The target is a beta-lactamase-inhibitor-like PepSY-like domain-containing protein: MKKVVLTIAIILGGLTAQAFTPAANQSKIIKIAQEEYKEIEVSKLPTAVTDAVQKDFAGAKISKAYVNEKGEYKLEISKDGAEKTLYADKDGNWIKKQ

The starting design is an antibody Fv: VH: QVQLQESGPGLVAPSQSLSITCTVSGFSLTVYPVNWVRQPPGKGLEWLGMIFDEEYQDYNSALKSRLSISKDNSKSQVFLKMNSLHTDDTARYYCARQRLGILDYWGQGTTVTVSS VL: DIVLTQSPASLSASVGETVTITCRASGNINGYLAWYQQKQGKSPQLLVYYANKLEDGVPSRFSGSGSGTQYSLKINSLQPDDFGSYYCQHLGDYPFTFGGGTKLEIK

The predicted pose of the binder on its target:
């Protein structure tokens, strides 16, 4: 039973292996980064997105714009002092809030 | 497949309120505005209003004081309410999906008769 | 609010004829205009949008034109299926008002 003592010591010394990040956590981190919106200038919006605002939300102004790594856009719009957040794809289709 | 279907009371007395439900399928109410349009018998189309959400809606100026539009995204339903009905409110009522300002899909409409 | 005046209110025509329906806006609408066809007992159907763009599946004998305050729908070589009512609609700002309609009847 000499190997039992060495096995116990190796098992105890192996606790640093718990520092390895599981692949599932890395997948979640990458997914979160892809969904994060970064502010861009309104002038950088695709024409299809600005056209969609003009055509569906006439009289609204785009005050801030954001894009994520999926190429999805978040828009802060205002009309008559009221503000609203919209989400669109690169082709000007409205999409659900992520 | 995009579909809209209106459901209403059929017959309503004057001075009462009208409630019509538009049930949609094949698209999300969170991403498309919906419009209401009516047509009196033998007459033209009249735009009533639109809703995108509680903070973004617009109405026919002449009817605005009597109209409200609301929706329930989870039930895929849009609601039209009109108060203080007159016999002139007798019409076929349509809901229609809006995309880029265009009414591209329409329901079959529901007839409402306002009569004593 | 934009008021759309359609003319004529009604017309009779024969199969094979060419007809033109007009829509006049009370102010400049910058080409933000649609045309709808409504057959009796049916819902309206989109024909033309943004003044001159043909909806997919609509026959090329339909065409829209115009700018500013003056718009037209032309139907070349009328077919039996073309008889019904036609409506213009303003699209560029709310309210999305309709014209009064044009009833196209077989002569």
């Amino acid at each position: 039973m000499k190997k039992v003592v060495l096995t116990i010591a190796i098992i105890l010394g192996g606790l640093t292996a718990q520092a390895f990040t599981p692949a599932a956590n890395q997948s979640k981190i990458i997914k979160i980064a892809q969904e994060e919106y970064k502010e861009i200038e309104v002038s950088k919006l695709p024409t299809a997105v600005t056209d969609a605002v003009q055509k569906d939300f006439a009289g609204a102004k785009i005050s801030k714009a954001y894009v994520n790594e999926k190429g999805e856009y978040k828009l802060e719009i205002s009309k008559d002092g009221a503000e609203k957040t919209l989400y669109a794809d690169k082709d000007g289709n409205w999409i659900k809030k992520q | 497949q995009v579909q809209l279907q209106e459901s209403g009371p059929g017959l309503v007395a004057p001075s009462q309120s009208l409630s019509i439900t538009c049930t949609v399928s094949g698209f999300s109410l969170t991403v498309y505005p919906v419009n209401w349009v009516r047509q009196p018998p033998g007459k033209g189309l009249e735009w009533l209003g639109m809703i995108f959400d509680e903070e973004y809606q617009d109405y026919n100026s002449a009817l605005k004081s009597r109209l409200s539009i609301s929706k329930d995204n989870s039930k895929s339903q849009v609601f039209l309410k009109m108060n203080s009905l007159h016999t002139d409110d007798t019409a076929r009522y349509y809901c229609a999906r809006q995309r880029l300002g265009i009414l591209d899909y329409w329901g079959q409409g529901t007839t409402v008769t306002v009569s004593s | 609010d934009i008021v759309l005046t359609q003319s004529p209110a009604s017309l009779s025509a024969s199969v094979g004829e060419t007809v033109t329906i007009t829509c006049r806006a009370s102010g400049n609408i910058n080409g933000y205009l649609a045309w709808y066809q409504q057959k009796q007992g049916k819902s309206p159907q989109l024909l033309v949008y943004y003044a001159n763009k043909l909806e997919d599946g609509v026959p090329s004998r339909f065409s829209g034109s115009g700018s500013g305050t003056q718009y037209s729908l032309k139907i070349n070589s009328l077919q039996p299926d073309d008889f019904g009512s036609y409506y213009c609609q303003h699209l560029g700002d709310y309210p999305f008002t309709f014209g009064g309609g044009t009833k196209l009847e077989i002569k």

Antibody residues are labelled HC (heavy chain) or LC (light chain) and numbered sequentially along each chain; unlabelled residues belong to the target. The site comprises a helix bearing Ala52, Gln54, Lys55 and Asp56, a loop with Phe57 and Ala58, strand residues Lys79, Lys84 and Leu86, and the loop around Trp94. CDR-H3 meets the helix, while CDR-H2 covers Phe57 and the strands. All structures and effects on binding are computed rather than measured, and may be mistaken.

The first mutant, HC Phe52Met, is strongly disfavored by the calculation. The original CDR-H2 ring lies against Phe57, Lys84 and Leu86, and the mutant cannot be placed reliably on the target. A flexible methionine is probably a poor substitute for that flat, rigid surface.

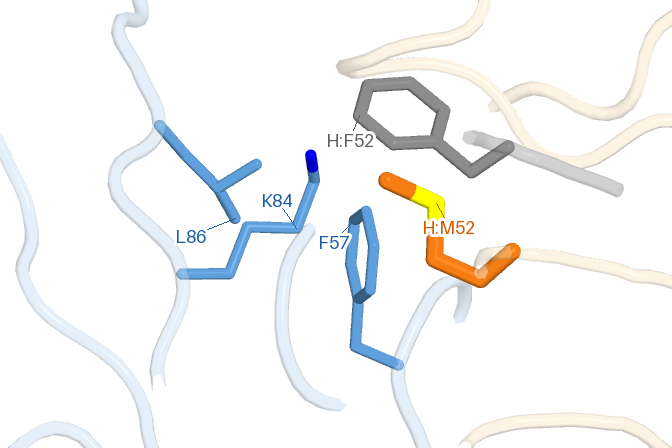
HC Phe52Met beside Phe57, Lys84 and Leu86, with the old side chain gray, the new one orange and target residues blue. Here and below, any dashes link polar atoms that lie close in one sampled model; a bond that most other predictions lack is treated as absent in the text.

With HC Tyr56Phe, predicted affinity increases. Removing the hydroxyl gives up hydrogen bonds to the backbone of Phe57 and Ala58, but the ring still meets Phe57 and Lys79 and takes over contact with Lys84 from HC Phe52. This patch seems to suit a wholly nonpolar ring. The mutation is kept.

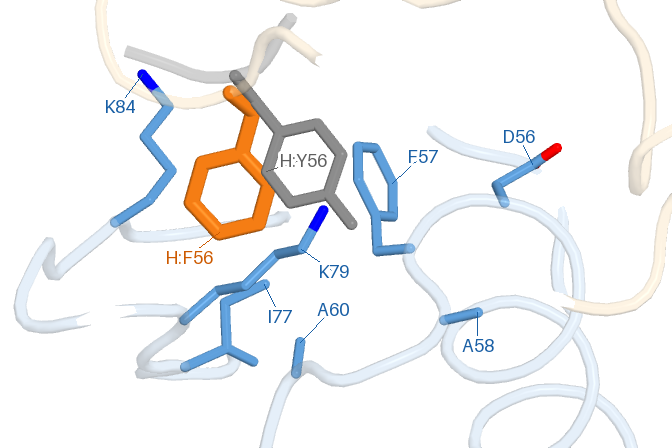
HC Tyr56Phe among Phe57, Ala58, Ile77, Lys79 and Lys84.

Adding HC Asp58Glu increases predicted affinity greatly. In the best design so far the aspartate only grazes Lys79, whereas glutamate, a methylene longer, forms a salt bridge with it, apparently outweighing the nearby negative charge of Asp80. HC Met50 and LC Tyr94 also settle against Phe57, and HC Phe56 trades Lys79 for Leu86. This mutation is carried forward too.

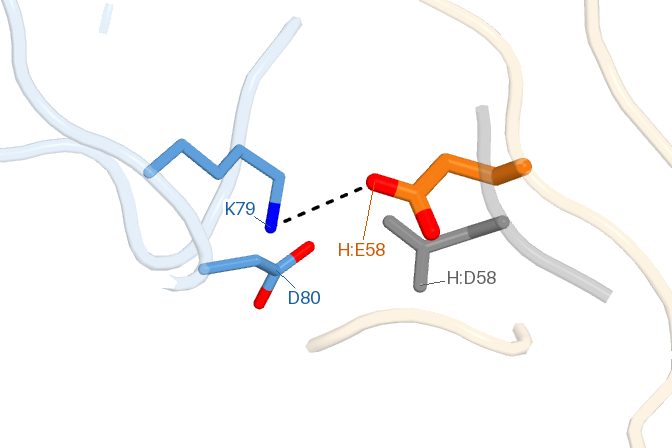
HC Asp58Glu with Lys79 and Asp80.

The calculation strongly disfavors HC Phe52Leu + LC Phe96Leu. The heavy-chain ring had rested on Phe57, Leu86 and Trp94, and the light-chain ring on Ala58. No dependable complex emerges with the leucines, which may underfill these spaces, though neither can be blamed separately.

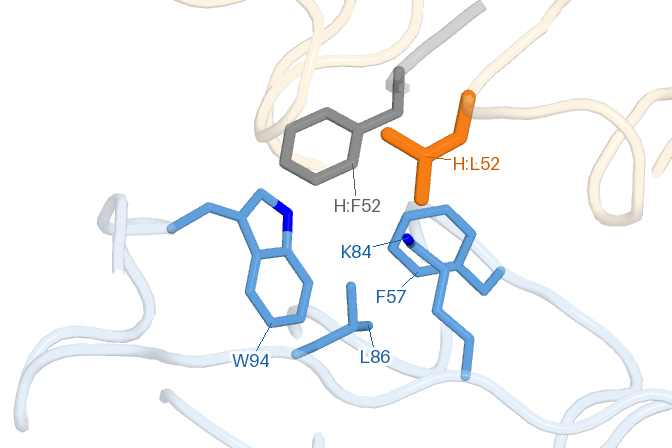
HC Phe52Leu with Phe57, Lys84, Leu86 and Trp94.

HC Gln57Ile leaves predicted affinity about the same and is not retained. Although both its CDR-H2 neighbors engage the target, neither glutamine nor isoleucine makes a lasting contact here.

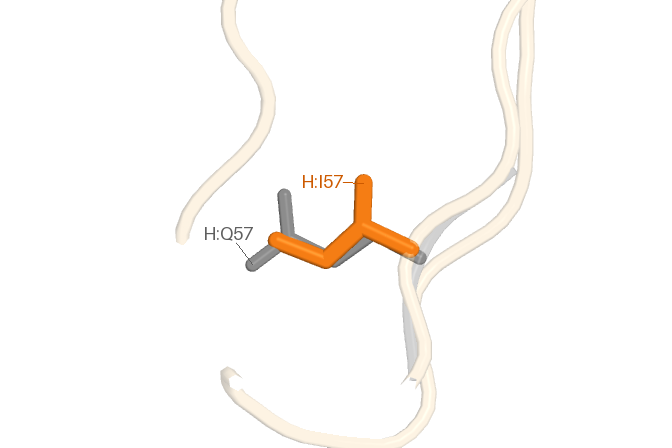
HC Gln57Ile, with no target residue near enough to draw.

Predicted affinity decreases sharply for HC Leu100Tyr. Tyrosine preserves the leucine's contacts with Ala52, Lys55 and Asp56, reaches Asp51 and Gly92, and hydrogen-bonds to the Ala48 backbone. Elsewhere, HC Val31 gains Trp94 and HC Asp53 a salt bridge to Lys84, but HC Thr30, HC Met50 and HC Phe52 lose Lys96, Phe57 and Trp94, respectively. The larger ring may shift the whole interface at a cost that its new contacts cannot repay.

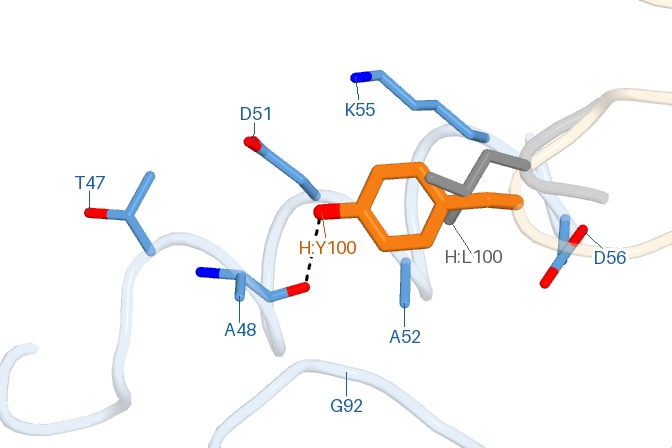
HC Leu100Tyr with Ala48, Asp51, Ala52, Lys55, Asp56 and Gly92.

HC Gln98Arg is heavily disfavored by the calculation. Glutamine hydrogen-bonds to both the backbone and the side chain of Asp56. Arginine would complement that charge, yet it yields no trustworthy binding geometry, perhaps because it is too long for the space or is repelled by Lys55.

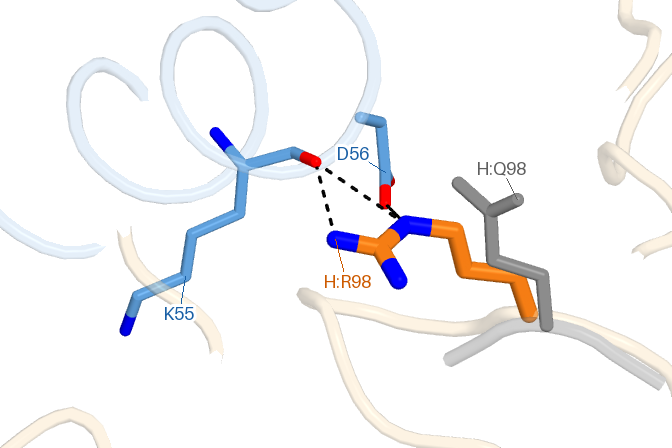
HC Gln98Arg with Lys55 and Asp56.

For HC Glu58Trp + LC Tyr94Leu, predicted affinity hardly moves. Tryptophan exchanges the Lys79 salt bridge, and the proximity to Asp80, for packing against Phe57. Leucine loses the hydrogen bond to the Asp56 backbone but still touches Phe57, and its own backbone bonds to Ala58 and Lys79. LC Tyr32 also loses its hydrogen bond to Gln54. Gains and losses plausibly cancel, and the pair is set aside.

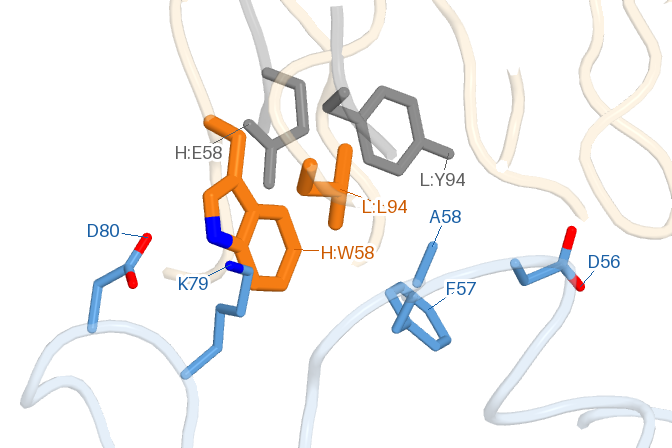
HC Glu58Trp + LC Tyr94Leu with Asp56, Phe57, Ala58, Lys79 and Asp80.

LC Tyr50Phe brings a large decrease in predicted affinity. Either ring lies along Lys55, but in the mutant LC Tyr32 no longer rests on that lysine, nor LC Tyr94 on Phe57. The hydroxyl may help position the light chain, although the local contacts do not explain so large an effect.

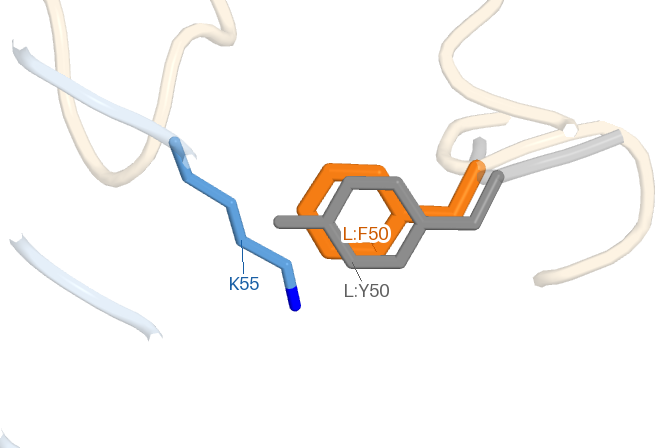
LC Tyr50Phe with Lys55.

HC Leu100Asn is strongly disfavored by the calculation. Asparagine keeps the Lys55 contact and the backbone bond to Asp56 but loses Ala52. HC Val31 gains Trp94 and Ile95, while HC Thr30, HC Met50 and HC Phe52 suffer the same losses as with tyrosine. Together, the two mutants suggest that this helix face needs a nonpolar partner of moderate size.

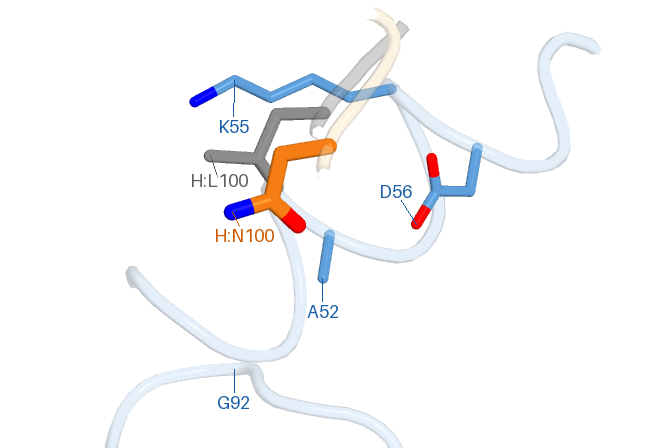
HC Leu100Asn with Ala52, Lys55, Asp56 and Gly92.

The double mutant HC Val31Asn + HC Arg99Lys is favored by the calculation. Valine by now only brushes Trp94, whereas the asparagine amide hydrogen-bonds to its backbone. Lysine, like the arginine before it, scarcely reaches Asp56, and a salt bridge appears between HC Glu55 and Lys97. The new polar contacts could explain the gain, but neither mutation is tested alone. Both join the best design so far.

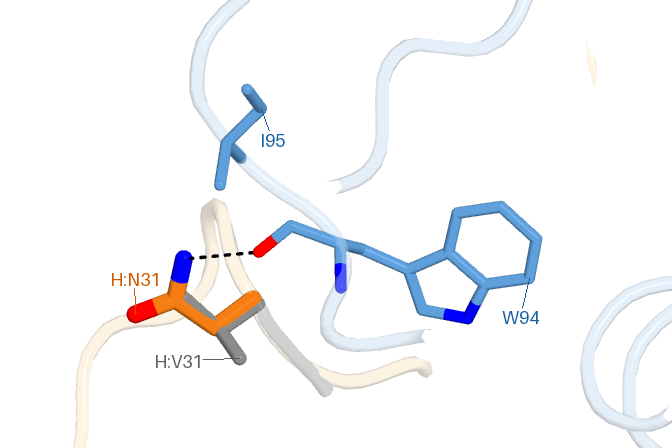
HC Val31Asn with Trp94 and Ile95.

With HC Asp53Ala, predicted affinity decreases steeply. The aspartate, paired with Lys84 in the starting design, now makes only a glancing contact with Lys97, yet without it the binding mode becomes uncertain. Its contacts do not account for this; it may support the shape of CDR-H2 or complement the lysine-rich surface.

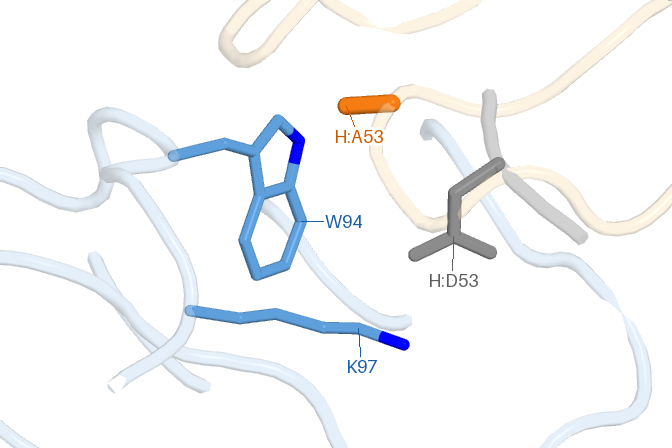
HC Asp53Ala, overlaid on the earlier design's pose, with Trp94 and Lys97.

HC Gly101Asp + LC Phe96Gly is likewise strongly disfavored by the calculation. The glycine backbone had hydrogen-bonded to Lys55 and Asp56, and the ring had covered Ala58; the mutant has no well-defined placement. Crowding a carboxylate against Asp56, leaving a cavity at Ala58, or both could be responsible.

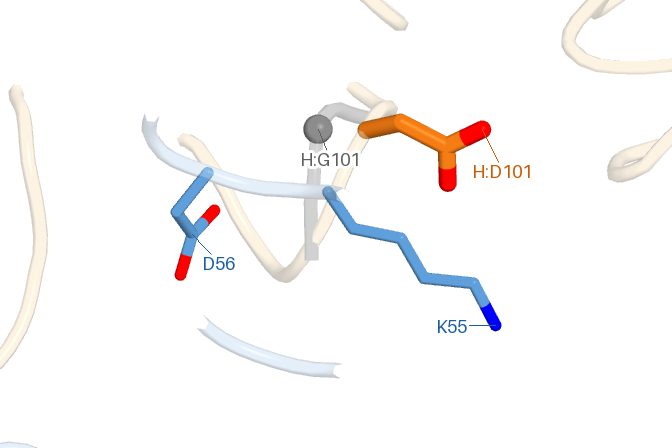
HC Gly101Asp, overlaid on the earlier design's pose, with Lys55 and Asp56.

The calculation is indifferent to LC Asp93Ser, which is dropped. Aspartate skims Ala58 and Gly59, and serine only Ala58, so there seems little to gain or lose.

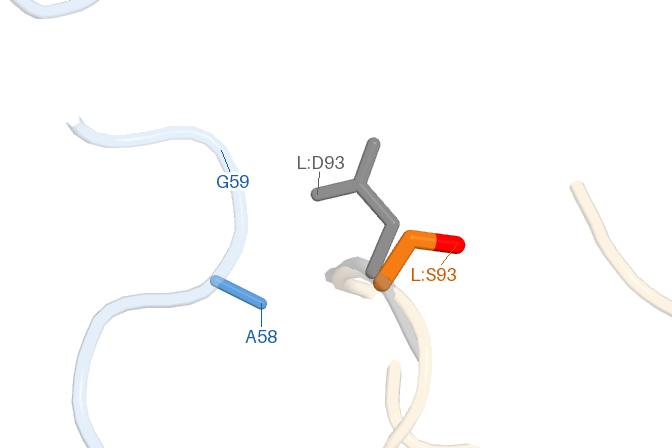
LC Asp93Ser with Ala58 and Gly59.

Predicted affinity also holds steady with LC Glu55Ala, and the glutamate stays. Neither side chain at this CDR-L2 position consistently reaches the target.

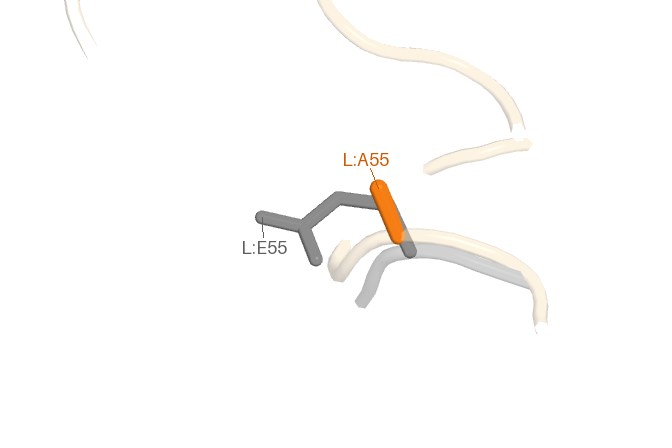
LC Glu55Ala, with no target residue near enough to draw.

LC Gly92Asp greatly decreases predicted affinity. Both residues are only marginally in contact with Ala58, but LC Tyr32 stops packing against Gln54, and HC Glu55 loses its links to the Thr85 backbone and Lys97. Glycine may permit a CDR-L3 conformation that a charged side chain disturbs, with effects across the interface.

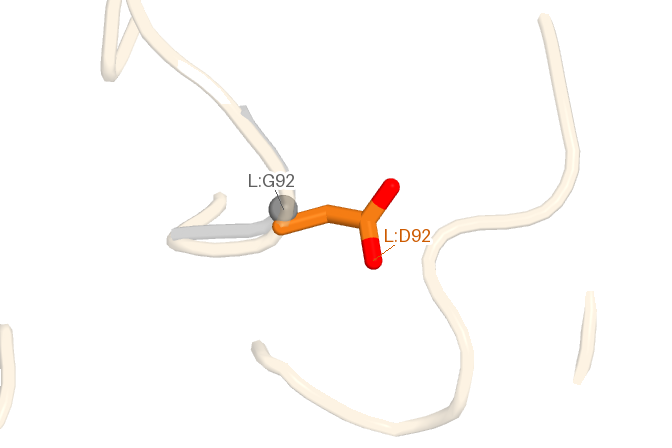
LC Gly92Asp, with no target residue near enough to draw.

LC Tyr94Phe is neither favored nor disfavored by the calculation and is not adopted. The ring remains on Phe57 and Ala58, while its hydrogen bond to the Asp56 backbone disappears, as does the salt bridge from HC Glu55 to Lys97. Both interactions appear dispensable.

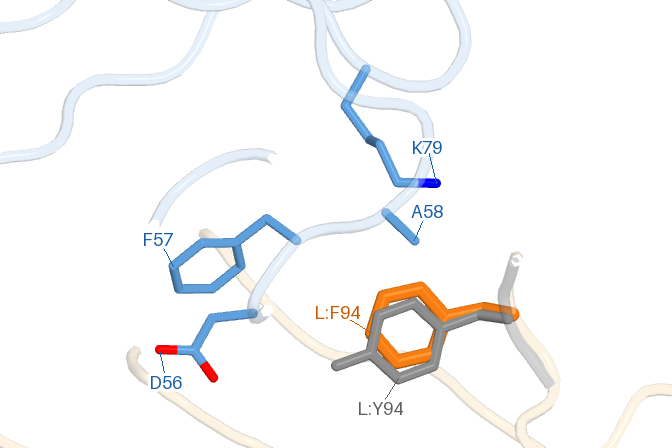
LC Tyr94Phe with Asp56, Phe57, Ala58 and Lys79.

LC Tyr32Leu makes little difference to predicted affinity, so tyrosine is retained. It hydrogen-bonds to Gln54 and lies against Gln54 and Lys55, whereas leucine merely grazes Lys55; the HC Glu55 salt bridge is again lost. These contacts may be worth little because water competes for them.

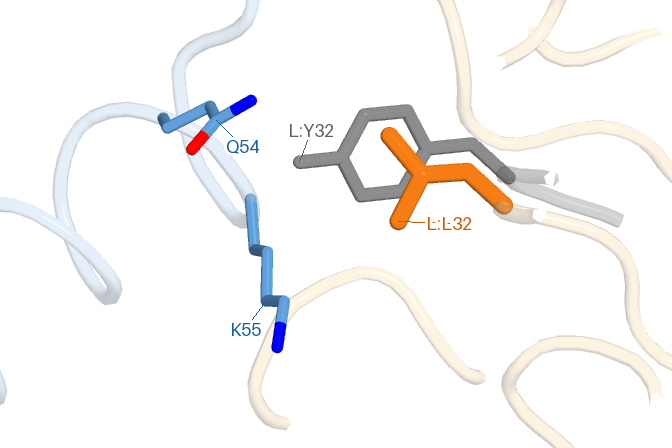
LC Tyr32Leu with Gln54 and Lys55.

The best design overall carries HC Val31Asn + HC Tyr56Phe + HC Asp58Glu + HC Arg99Lys, with a confidently modelled interface and much higher predicted affinity than the start: VH: QVQLQESGPGLVAPSQSLSITCTVSGFSLTNYPVNWVRQPPGKGLEWLGMIFDEEFQEYNSALKSRLSISKDNSKSQVFLKMNSLHTDDTARYYCARQKLGILDYWGQGTTVTVSS VL: DIVLTQSPASLSASVGETVTITCRASGNINGYLAWYQQKQGKSPQLLVYYANKLEDGVPSRFSGSGSGTQYSLKINSLQPDDFGSYYCQHLGDYPFTFGGGTKLEIK

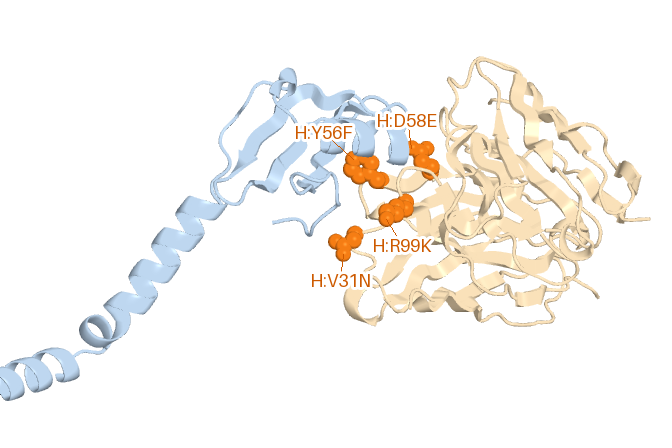
The final complex, with the target pale blue, the antibody pale orange and the mutated side chains as orange spheres.

Against this target, the predictions favor phenylalanines at HC 52 and HC 56 over the hydrophobic patch of Phe57 and Leu86, flanked by a glutamate at HC 58 long enough to reach Lys79. They also favor HC Asn31, which bonds to the Trp94 backbone, at least in company with HC Lys99. At the helix they prefer a close fit, with HC Gln98 and the backbone of HC Leu100 and HC Gly101 bonding to Asp56, the leucine side chain on Ala52, and LC Tyr50, hydroxyl included, along Lys55. HC 57 and LC 32, 55, 93 and 94 tolerate the substitutions tried. The predictions argue against aliphatic replacements for HC Phe52, arginine at HC 98, and bulky or polar residues at HC 100. They also warn against altering HC Asp53 or LC Gly92, despite their slight contacts, and suggest keeping LC Phe96, although it is changed only in double mutants.